# Side-chain swaps in an antibody Fv against a cyclin-like protein

Target, a cyclin-like domain-containing protein from Glomeromycetes: MSCSVIRGDNVLGGDALMSFTAGSCDSVLKCSRRSIGNASLPNLLQFIRDVTTRSRVSKMTMVVGLIYVDRLKKNLPSSARGDFDTPYKIFLSAILVASKYLSDHSLQNRTIADITNGLYTNKDVNTMERSFLGLLKYDLWVGSDEFDSFLEEHRIELDIDVNWTGDEKA

Starting Fv: VH: QVQLQQPGAELVMPGASVKLSCKASGYSLTGTSTHWVKQRPGEGLEWIGEISAEFGIINDNQKFKGKATLTVDKSSSTAYMQLSSLTSEDSAVYYCARNYNDDNEYIPLAYWGQGTSVTVSS VL: DIQMTQSPSSLSASLGGKVTITCKASQDVGDYLAWYQHKPGKGPRLLIHYANILQPGIPSRFSGSGSGRDYSFSISNLEPVDIATYYCLQNYRLYTFGAGTKLELK

Folding the sequences together gives this model.
């Protein structure tokens, strides 16, 4: 990747965030690629772009969601397995929970159903949220040190500039 | 409240397979993970694995890799564990259990079935 | 893999007495530790989760304590109904039971 993508506010920086998010969600565990309905599911990167654009979820919410995805990955053994759409559900659940943690009101359960064009119903999204919280054992707190460390660890890959405000919620 | 229904006993032949069931009543499988636990006569409890119905995530104890296969049927609120290539070492009571996962609270293995006694005949 | 060392393996005590059971984890489990009672012919029963939080309906004579790697479970004012096997469970990373402690009354 060229040095020109290091800037946090450029189009490549925004696209870099989406690419990193897709990679993170896809790398949590090995997932089956076979599906009866796989033809109706867009590719993961495009799905993330569509949801993020339509929801207008903040970059800070995306980063907190990525921290939650990282926690999920660390909670799972290398032998863990998922289904073909598990990465999509991980993404949706992570940003939804992060959105509520940060009081980012751009994303609500019913909004996700609309944004996904009925791929997931409100009931599906409510169940995803509850299941994701359980998988994290409700360990949701993110301090400024952890947030800043995550950004620094992935500085080149993310190329974003966000200020931590999560302590106001605690 | 939550009830987990398991058949009381299974008598099976060595080398065969058996599929154990755990039917939840009073609430759906999709909001929590279902766990399976083994206890041989005179021995302690041993965690086999868990399955999250909503995400399709399966976590297994490495000891049971290739022995136990976990599945769910969301429509019937039933979790299954298939034990393959049965030997006398597999004769045990097998419990299913579920977490409490609501109201910002996670409680591990809060609900238990009564167990299925599997006997592998000689 | 997190190992749980539970002590003692068996225990005899008098009615009205007090017993203490310990579990030591191979690493810090962040208070993600639970205690279960198991009687023959029944499913296990959760007593305590998160090291020291007593489940509703469990008598206050049961208690849990500890942190990090070292956890204790106590029963005071022992009653005949307390005859059982007791297990700790860590749920920090996957799930690991202790080997169990069989409690008998003298």
């Amino acid at each position: 990747m060229s040095c020109s993508v290091i800037r946090g506010d450029n189009v490549l920086g925004g696209d870099a965030l989406m690419s990193f998010t897709a990679g993170s969600c896809d790398s949590v565990l090995k997932c089956s690629r076979r599906s009866i309905g796989n033809a109706s599911l867009p590719n993961l990167l495009q799905f993330i772009r569509d949801v993020t654009t339509r929801s207008r979820v903040s970059k800070m919410t995306m980063v907190v969601g990525l921290i939650y995805v990282d926690r999920l990955k660390k909670n799972l053994p290398s032998s863990a397995r998922g289904d073909f759409d598990t990465p999509y559900k991980i993404f949706l659940s992570a940003i939804l929970v992060a959105s509520k943690y940060l009081s980012d009101h751009s994303l609500q359960n019913r909004t996700i159903a609309d944004i996904t064009n009925g791929l997931y119903t409100n009931k599906d999204v409510n169940t995803m949220e509850r299941s994701f919280l359980g998988l994290l054992k409700y360990d949701l707190w993110v301090g400024s040190d952890e947030f800043d460390s995550f950004l620094e660890e992935h500085r080149i890959e993310l190329d974003i500039d966000v200020n931590w405000t999560g302590d106001e919620k605690a | 409240q939550v009830q987990l229904q398991q058949p009381g006993a299974e008598l099976v032949m060595p080398g065969a397979s058996v599929k154990l069931s755990c039917k939840a009543s009073g609430y759906s499988l999709t909001g929590t993970s279902t766990h399976w636990v083994k206890q041989r006569p005179g021995e302690g409890l041993e965690w086999i694995g868990e399955i999250s119905a909503e995400f399709g995530i399966i976590n297994d104890n490495q000891k049971f890799k290739g022995k136990a296969t976990l599945t769910v049927d969301k429509s019937s609120s039933t979790a299954y564990m298939q034990l393959s290539s049965l030997t006398s070492e597999d004769s045990a009571v097998y419990y299913c259990a579920r977490n409490y996962n609501d109201d910002n609270e996670y409680i591990p293995l809060a609900y238990w079935g009564q167990g299925t006694s599997v006997t592998v005949s000689s | 893999d997190i190992q749980m060392t539970q002590s003692p393996s068996s225990l005899s005590a008098s009615l009205g007495g007090k017993v203490t059971i310990t579990c030591k984890a191979s690493q810090d489990v962040g208070d993600y530790l639970a205690w279960y009672q198991h009687k023959p012919g029944k499913g296990p029963r959760l007593l305590i989760h998160y090291a020291n939080i007593l489940q509703p309906g469990i008598p206050s004579r049961f208690s849990g304590s500890g942190s990090g790697r070292d956890y204790s479970f106590s029963i005071s004012n022992l009653e005949p109904v307390d005859i059982a096997t007791y297990y700790c469970l860590q749920n920090y990373r996957l799930y690991t039971f202790g080997a169990g402690t069989k409690l008998e009354l003298k």

Binder residues are marked HC (heavy chain) or LC (light chain) and numbered sequentially along each chain. Unmarked residues belong to the target. All structures and outcomes are computed predictions, and real binding may differ.

The site spans helical surfaces around Lys89 and from Thr127 to Leu135, flanked by loops carrying Pro77, Arg81, Lys137 and Tyr138. At the start, CDR-H2 lies against the helices and reaches Arg81, CDR-H3 covers Gly134 and Tyr138, and the light chain meets Lys74, Pro77 and Lys137.

## Round 1: HC Gly56 to Ala

Swapping HC Gly56 to Ala likely makes the binder neither tighter nor looser. This CDR-H2 glycine only grazes the loop from Arg81 to Asp83. The added methyl rests against Asp83, a charged partner that probably offers it little. The starting design remains the current lead.

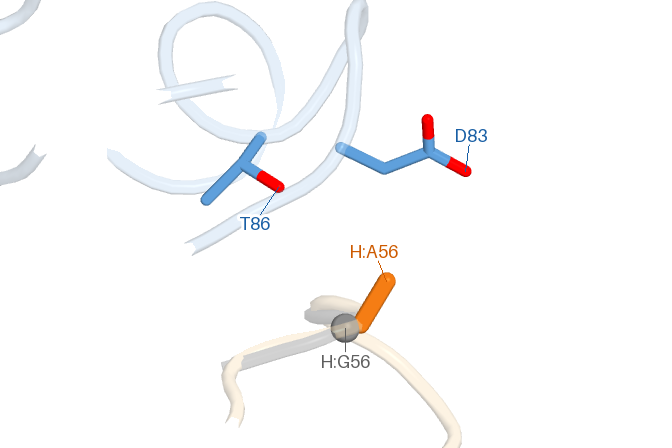
HC Gly56 to Ala beside Asp83 and Thr86, with the old side chain gray, the new one orange and target residues blue. In every panel, a dashed line is a polar contact in that particular model; the text counts only contacts that most of the models share.

## Round 2: HC Glu54 to Ile, HC Ile58 to Val

With HC Glu54 to Ile and HC Ile58 to Val, the complex is predicted to form about as readily. HC Ile54 gives up a salt bridge to Lys89 and contact with Ser131, but keeps the backbone hydrogen bond to Lys89 and still lies against Thr127 and Met128. HC Val58 preserves the backbone pairing with Arg81. The salt bridge looks dispensable, though neither swap is kept here.

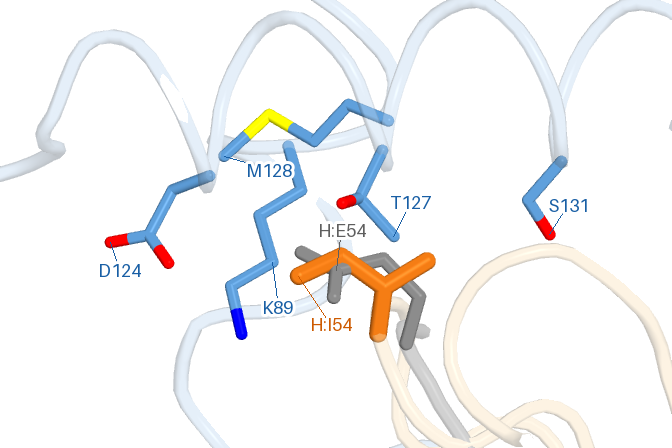
HC Glu54 to Ile among Lys89, Thr127, Met128 and Ser131.

## Round 3: HC Glu54 to His, HC Gly56 to Tyr

This round tries HC Glu54 to His with HC Gly56 to Tyr, and modelled binding drops. The histidine loses the salt bridge but leans on Lys89 and hydrogen-bonds to the Asp124 backbone, while the tyrosine meets Asp83. These new contacts do not explain the loss, and either ring could be responsible. Both are discarded.

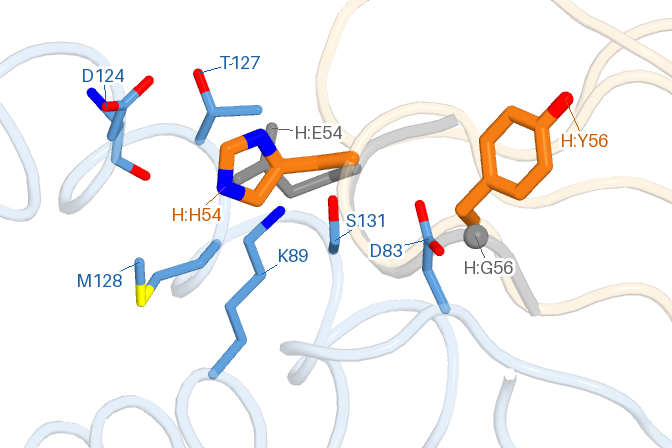
HC Glu54 to His and HC Gly56 to Tyr near Asp83, Lys89, Asp124 and Met128.

## Round 4: HC Glu54 to Ile, LC Asn91 to Tyr

The expected effect of HC Glu54 to Ile with LC Asn91 to Tyr is to strengthen binding. The isoleucine again trades the salt bridge for a nonpolar fit against Thr127 and Met128. In CDR-L3, the tyrosine lies along Lys137, which the asparagine hardly reached, and an aromatic ring suits lysine's long carbon chain. Elsewhere, HC Ser52 gains a hydrogen bond to Ser131. Round 2 hints that the tyrosine matters more, but neither swap is tested alone. Both enter the current lead.

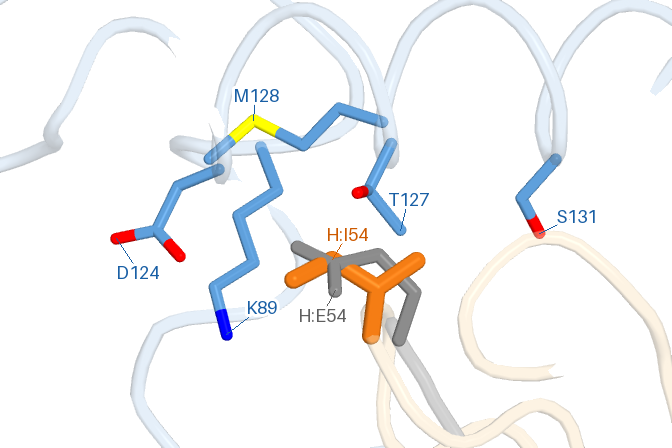
HC Glu54 to Ile with Lys89, Asp124, Thr127 and Met128.

## Round 5: HC Ile58 to Pro, HC Asn101 to Arg

HC Ile58 to Pro with HC Asn101 to Arg likely makes a far looser binder than the current lead. The variant cannot be placed reliably, so its contacts are unknown. Proline lacks the amide hydrogen that backbone pairing with Arg81 may need, and arginine puts a positive charge where CDR-H3 hydrogen-bonded to the Arg130 backbone. Either could do the damage, and neither is kept.

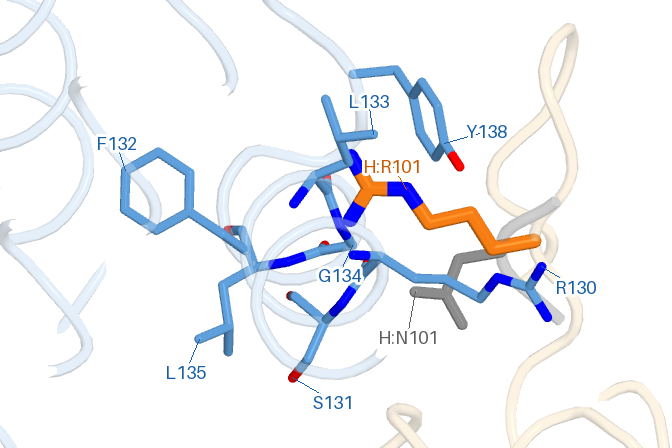
HC Asn101 to Arg, laid onto the earlier design's pose near Arg130, Gly134 and Tyr138.

## Round 6: HC Asn101 to Leu

Upon swapping HC Asn101 to Leu, the complex is predicted to form more readily. The asparagine hydrogen-bonded to Arg130 and Tyr138, whereas leucine nestles against both. The carbon chain of Arg130 and the ring of Tyr138 seem to favor a nonpolar neighbor, even though HC Asn104 loses its contact with Tyr138 and LC Tyr91 its side-chain contact with Lys137. The leucine joins the current lead.

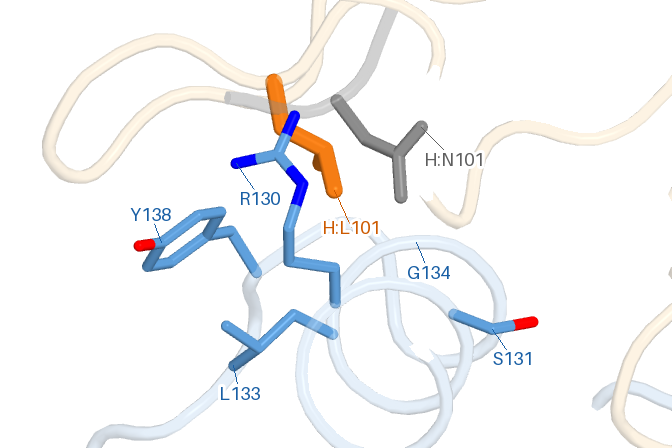
HC Asn101 to Leu with Arg130, Gly134 and Tyr138.

## Round 7: HC Leu101 to Phe, HC Tyr106 to Trp

When HC Leu101 goes to Phe and HC Tyr106 to Trp, modelled binding drops sharply. No trustworthy arrangement of the complex emerges. Both swaps enlarge CDR-H3 side chains that already sit against the target, the first at Arg130 and Tyr138 and the second at Gly134 and Lys137. Crowding is plausible, but cannot be pinned on either. The current lead stands.

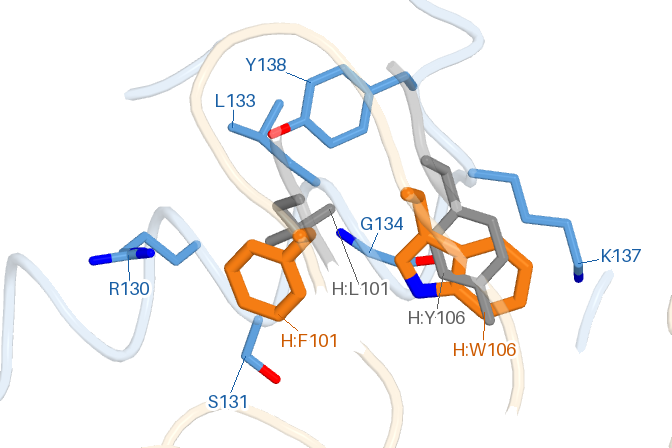
HC Leu101 to Phe and HC Tyr106 to Trp near Arg130, Gly134, Lys137 and Tyr138.

## Round 8: HC Thr30 to Ser, HC Glu50 to Gly

HC Thr30 to Ser with HC Glu50 to Gly is expected to weaken binding greatly. In CDR-H1, the serine only brushes Thr127, where threonine sat snugly, and the backbone hydrogen bond to Arg130 disappears. HC position 50 has no lasting target contact before or after, so any harm from glycine is probably indirect, perhaps through a less well supported CDR-H2. Both are dropped.

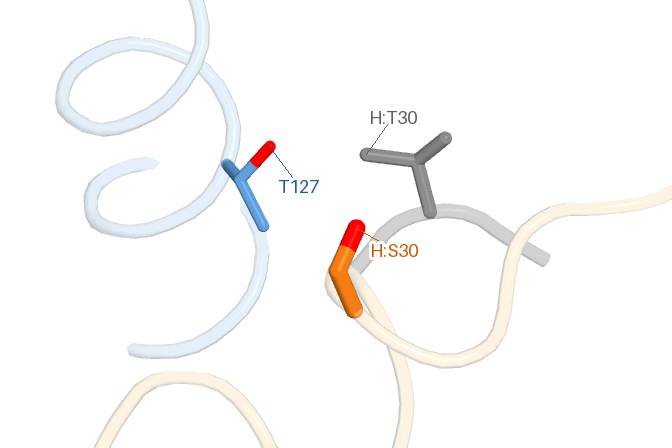
HC Thr30 to Ser beside Thr127, with the old binder laid onto the new pose.

## Round 9: HC Asn104 to Gly, HC Tyr106 to Phe

HC Asn104 to Gly with HC Tyr106 to Phe likely leaves the binder about as tight as the current lead. HC position 104 skims Tyr138 either way. Phenylalanine covers Gly134 and Lys137 as tyrosine did, suggesting that the hydroxyl adds little. Backbone hydrogen bonds appear at Ser131 and Arg130 while one to Lys137 is lost. Neither swap is kept here.

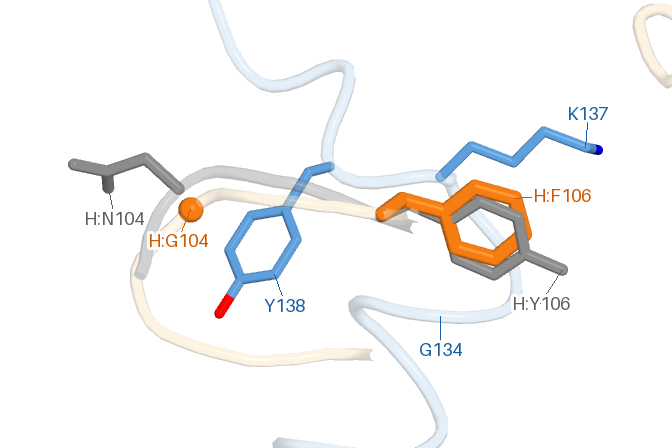
HC Asn104 to Gly and HC Tyr106 to Phe near Gly134, Lys137 and Tyr138.

## Round 10: HC Thr30 to Ala

With HC Thr30 to Ala, the complex is predicted to form about as readily. Alanine loses the contact with Thr127 but retains the backbone hydrogen bond to Arg130. The threonine side chain thus seems expendable, which shifts suspicion in round 8 toward HC Gly50 without proving it. The current lead is unchanged.

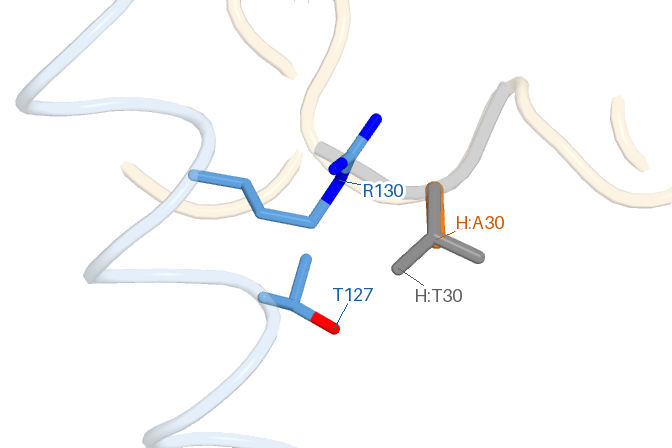
HC Thr30 to Ala beside Thr127 and Arg130.

## Round 11: HC Thr30 to Ala, HC Leu101 to Asn

This round pairs HC Thr30 to Ala with HC Leu101 to Asn, and modelled binding falls. The asparagine hydrogen-bonds to the Arg130 backbone and touches Gly134 and Tyr138, but no longer lies along Arg130. The alanine now loses its own bond to Arg130. Since alanine alone is neutral, removing the leucine is the likely cause, in agreement with round 6. Neither swap is kept.

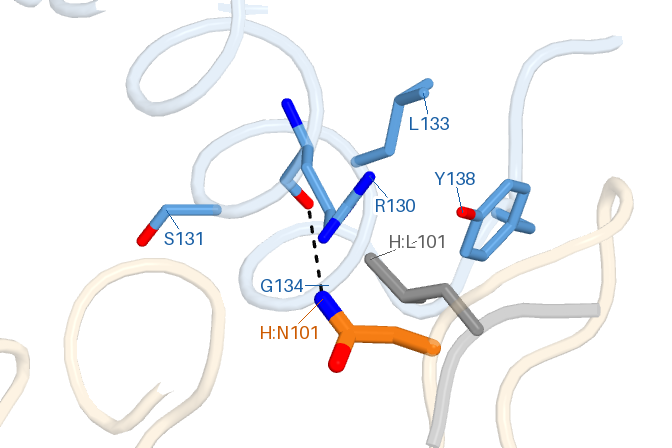
HC Leu101 to Asn with Arg130, Gly134 and Tyr138.

## Round 12: HC Asn104 to Gly, LC Leu94 to Thr

The predicted effect of HC Asn104 to Gly with LC Leu94 to Thr is stronger binding. Local contacts do not explain it: glycine still skims Tyr138, and threonine meets Pro77 as leucine did. However, HC Leu101 extends to Leu133 and Gly134, and HC Gly31 gains a backbone hydrogen bond to Ser131. Glycine may let CDR-H3 settle closer, but similar shifts bring no gain in round 9, so credit stays with the pair. Both enter the current lead.

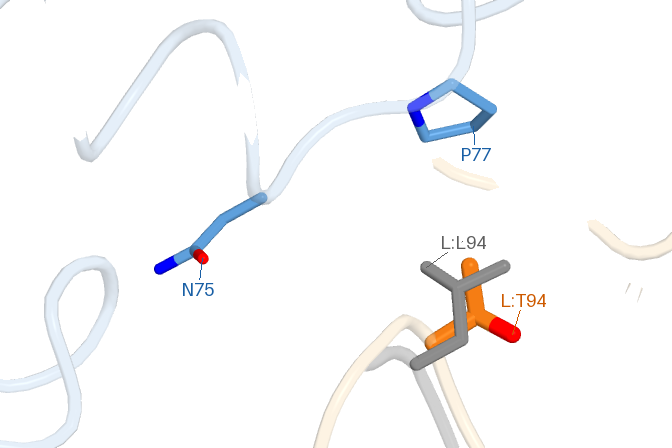
LC Leu94 to Thr beside Asn75 and Pro77.

## Round 13: HC Asn99 to Asp, LC Tyr92 to Asn

HC Asn99 to Asp with LC Tyr92 to Asn likely makes the binder neither tighter nor looser. HC position 99 stays off the target. LC positions 91 and 92 lose their backbone hydrogen bonds to Lys137, perhaps offset by LC Tyr91 leaning on that lysine and LC Arg93 on Asn75. The current lead stands.

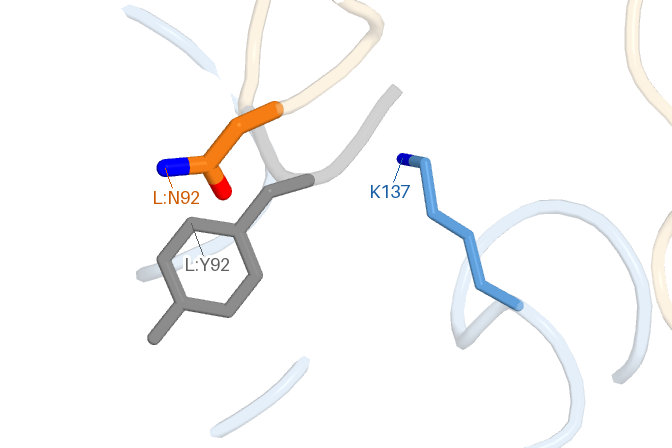
LC Tyr92 to Asn beside Lys137.

## Round 14: HC Ser28 to Asn, HC Tyr106 to Phe

Upon swapping HC Ser28 to Asn and HC Tyr106 to Phe, the complex is expected to form about as readily. HC position 28 holds Arg130 through its backbone, which asparagine does equally well, and phenylalanine again covers Gly134 and Lys137. HC Asp60 loses a salt bridge to Arg81 at no evident net cost. Neither swap is adopted.

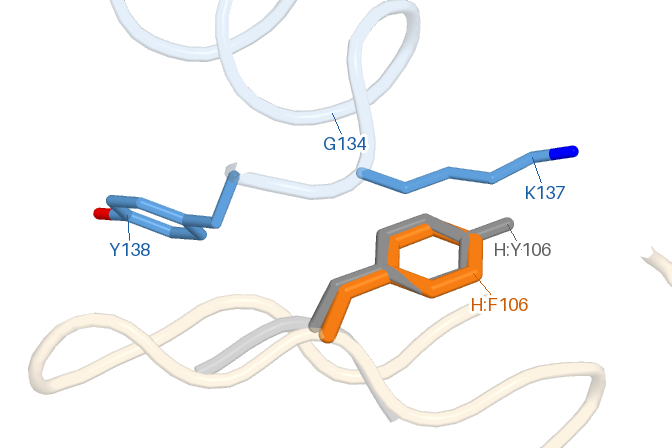
HC Tyr106 to Phe with Gly134, Lys137 and Tyr138.

## Round 15: HC Ser33 to Leu, LC Tyr91 to Asp

With HC Ser33 to Leu and LC Tyr91 to Asp, modelled binding drops. Leucine reaches Leu135, which serine hardly touched, but HC Thr30 loses Thr127 and Arg130, and HC Tyr106 loses Gly134. The added bulk may push the heavy chain off the helix. Aspartate keeps the backbone bond to Lys137 yet forms no salt bridge with it. Either swap could be at fault, and both are dropped.

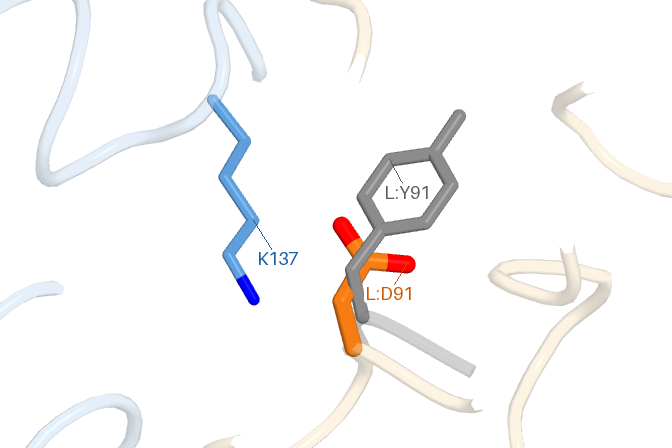
LC Tyr91 to Asp beside Lys137.

## Round 16: HC Glu105 to Leu, LC Arg93 to Gly

HC Glu105 to Leu with LC Arg93 to Gly is expected to leave binding much as it is. HC position 105 remains at the fringe of Tyr138. LC Gly93 gives up the arginine's hydrogen bond to the Lys74 backbone and bonds to Lys137 through its own backbone, possibly an even trade. Neither swap is kept.

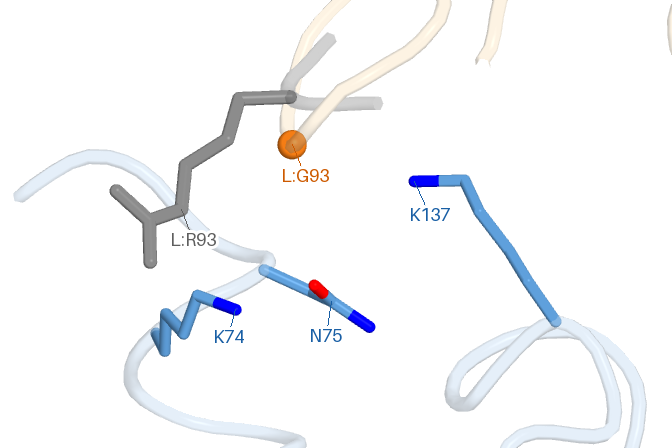
LC Arg93 to Gly near Lys74, Asn75 and Lys137.

## The resulting design

The best design is the lead from round 12, carrying HC Ile54, HC Leu101, HC Gly104, LC Tyr91 and LC Thr94. It is predicted to bind far better than the start, with a confidently modelled interface.

Its sequence: VH: QVQLQQPGAELVMPGASVKLSCKASGYSLTGTSTHWVKQRPGEGLEWIGEISAIFGIINDNQKFKGKATLTVDKSSSTAYMQLSSLTSEDSAVYYCARNYLDDGEYIPLAYWGQGTSVTVSS VL: DIQMTQSPSSLSASLGGKVTITCKASQDVGDYLAWYQHKPGKGPRLLIHYANILQPGIPSRFSGSGSGRDYSFSISNLEPVDIATYYCLQYYRTYTFGAGTKLELK

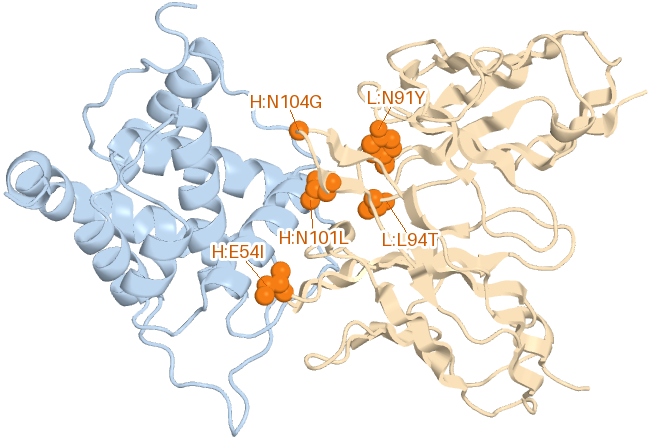
The whole final complex, target pale blue and binder pale orange, with side chains that differ from the start as orange spheres.

## What the target wants

The predictions favor nonpolar side chains against the helices. The clearest case is a medium-sized aliphatic residue at HC Leu101, lying among Arg130, Leu133, Gly134 and Tyr138. HC Phe55, never varied, sits among Lys89, Ile90, Met128, Phe132 and Leu135. Beside it, HC Ile54 covers Thr127 and Met128 without needing a salt bridge. Tyrosine or phenylalanine serves at HC position 106, over Gly134 and Lys137.

Around this core, backbone hydrogen bonds link CDR-H1 to Arg130 and Ser131, HC Ile58 to Arg81, and CDR-L3 to Lys137, and several of these positions tolerate other side chains. LC Tyr91, HC Gly104 and LC Thr94 are favored only as members of pairs.

The predictions disfavor asparagine at HC position 101. They also argue against enlarging HC positions 101 and 106 together, placing rings at both HC positions 54 and 56, and combining HC Pro58 with HC Arg101, HC Ser30 with HC Gly50, or HC Leu33 with LC Asp91. Which member of each pair does the harm remains unresolved.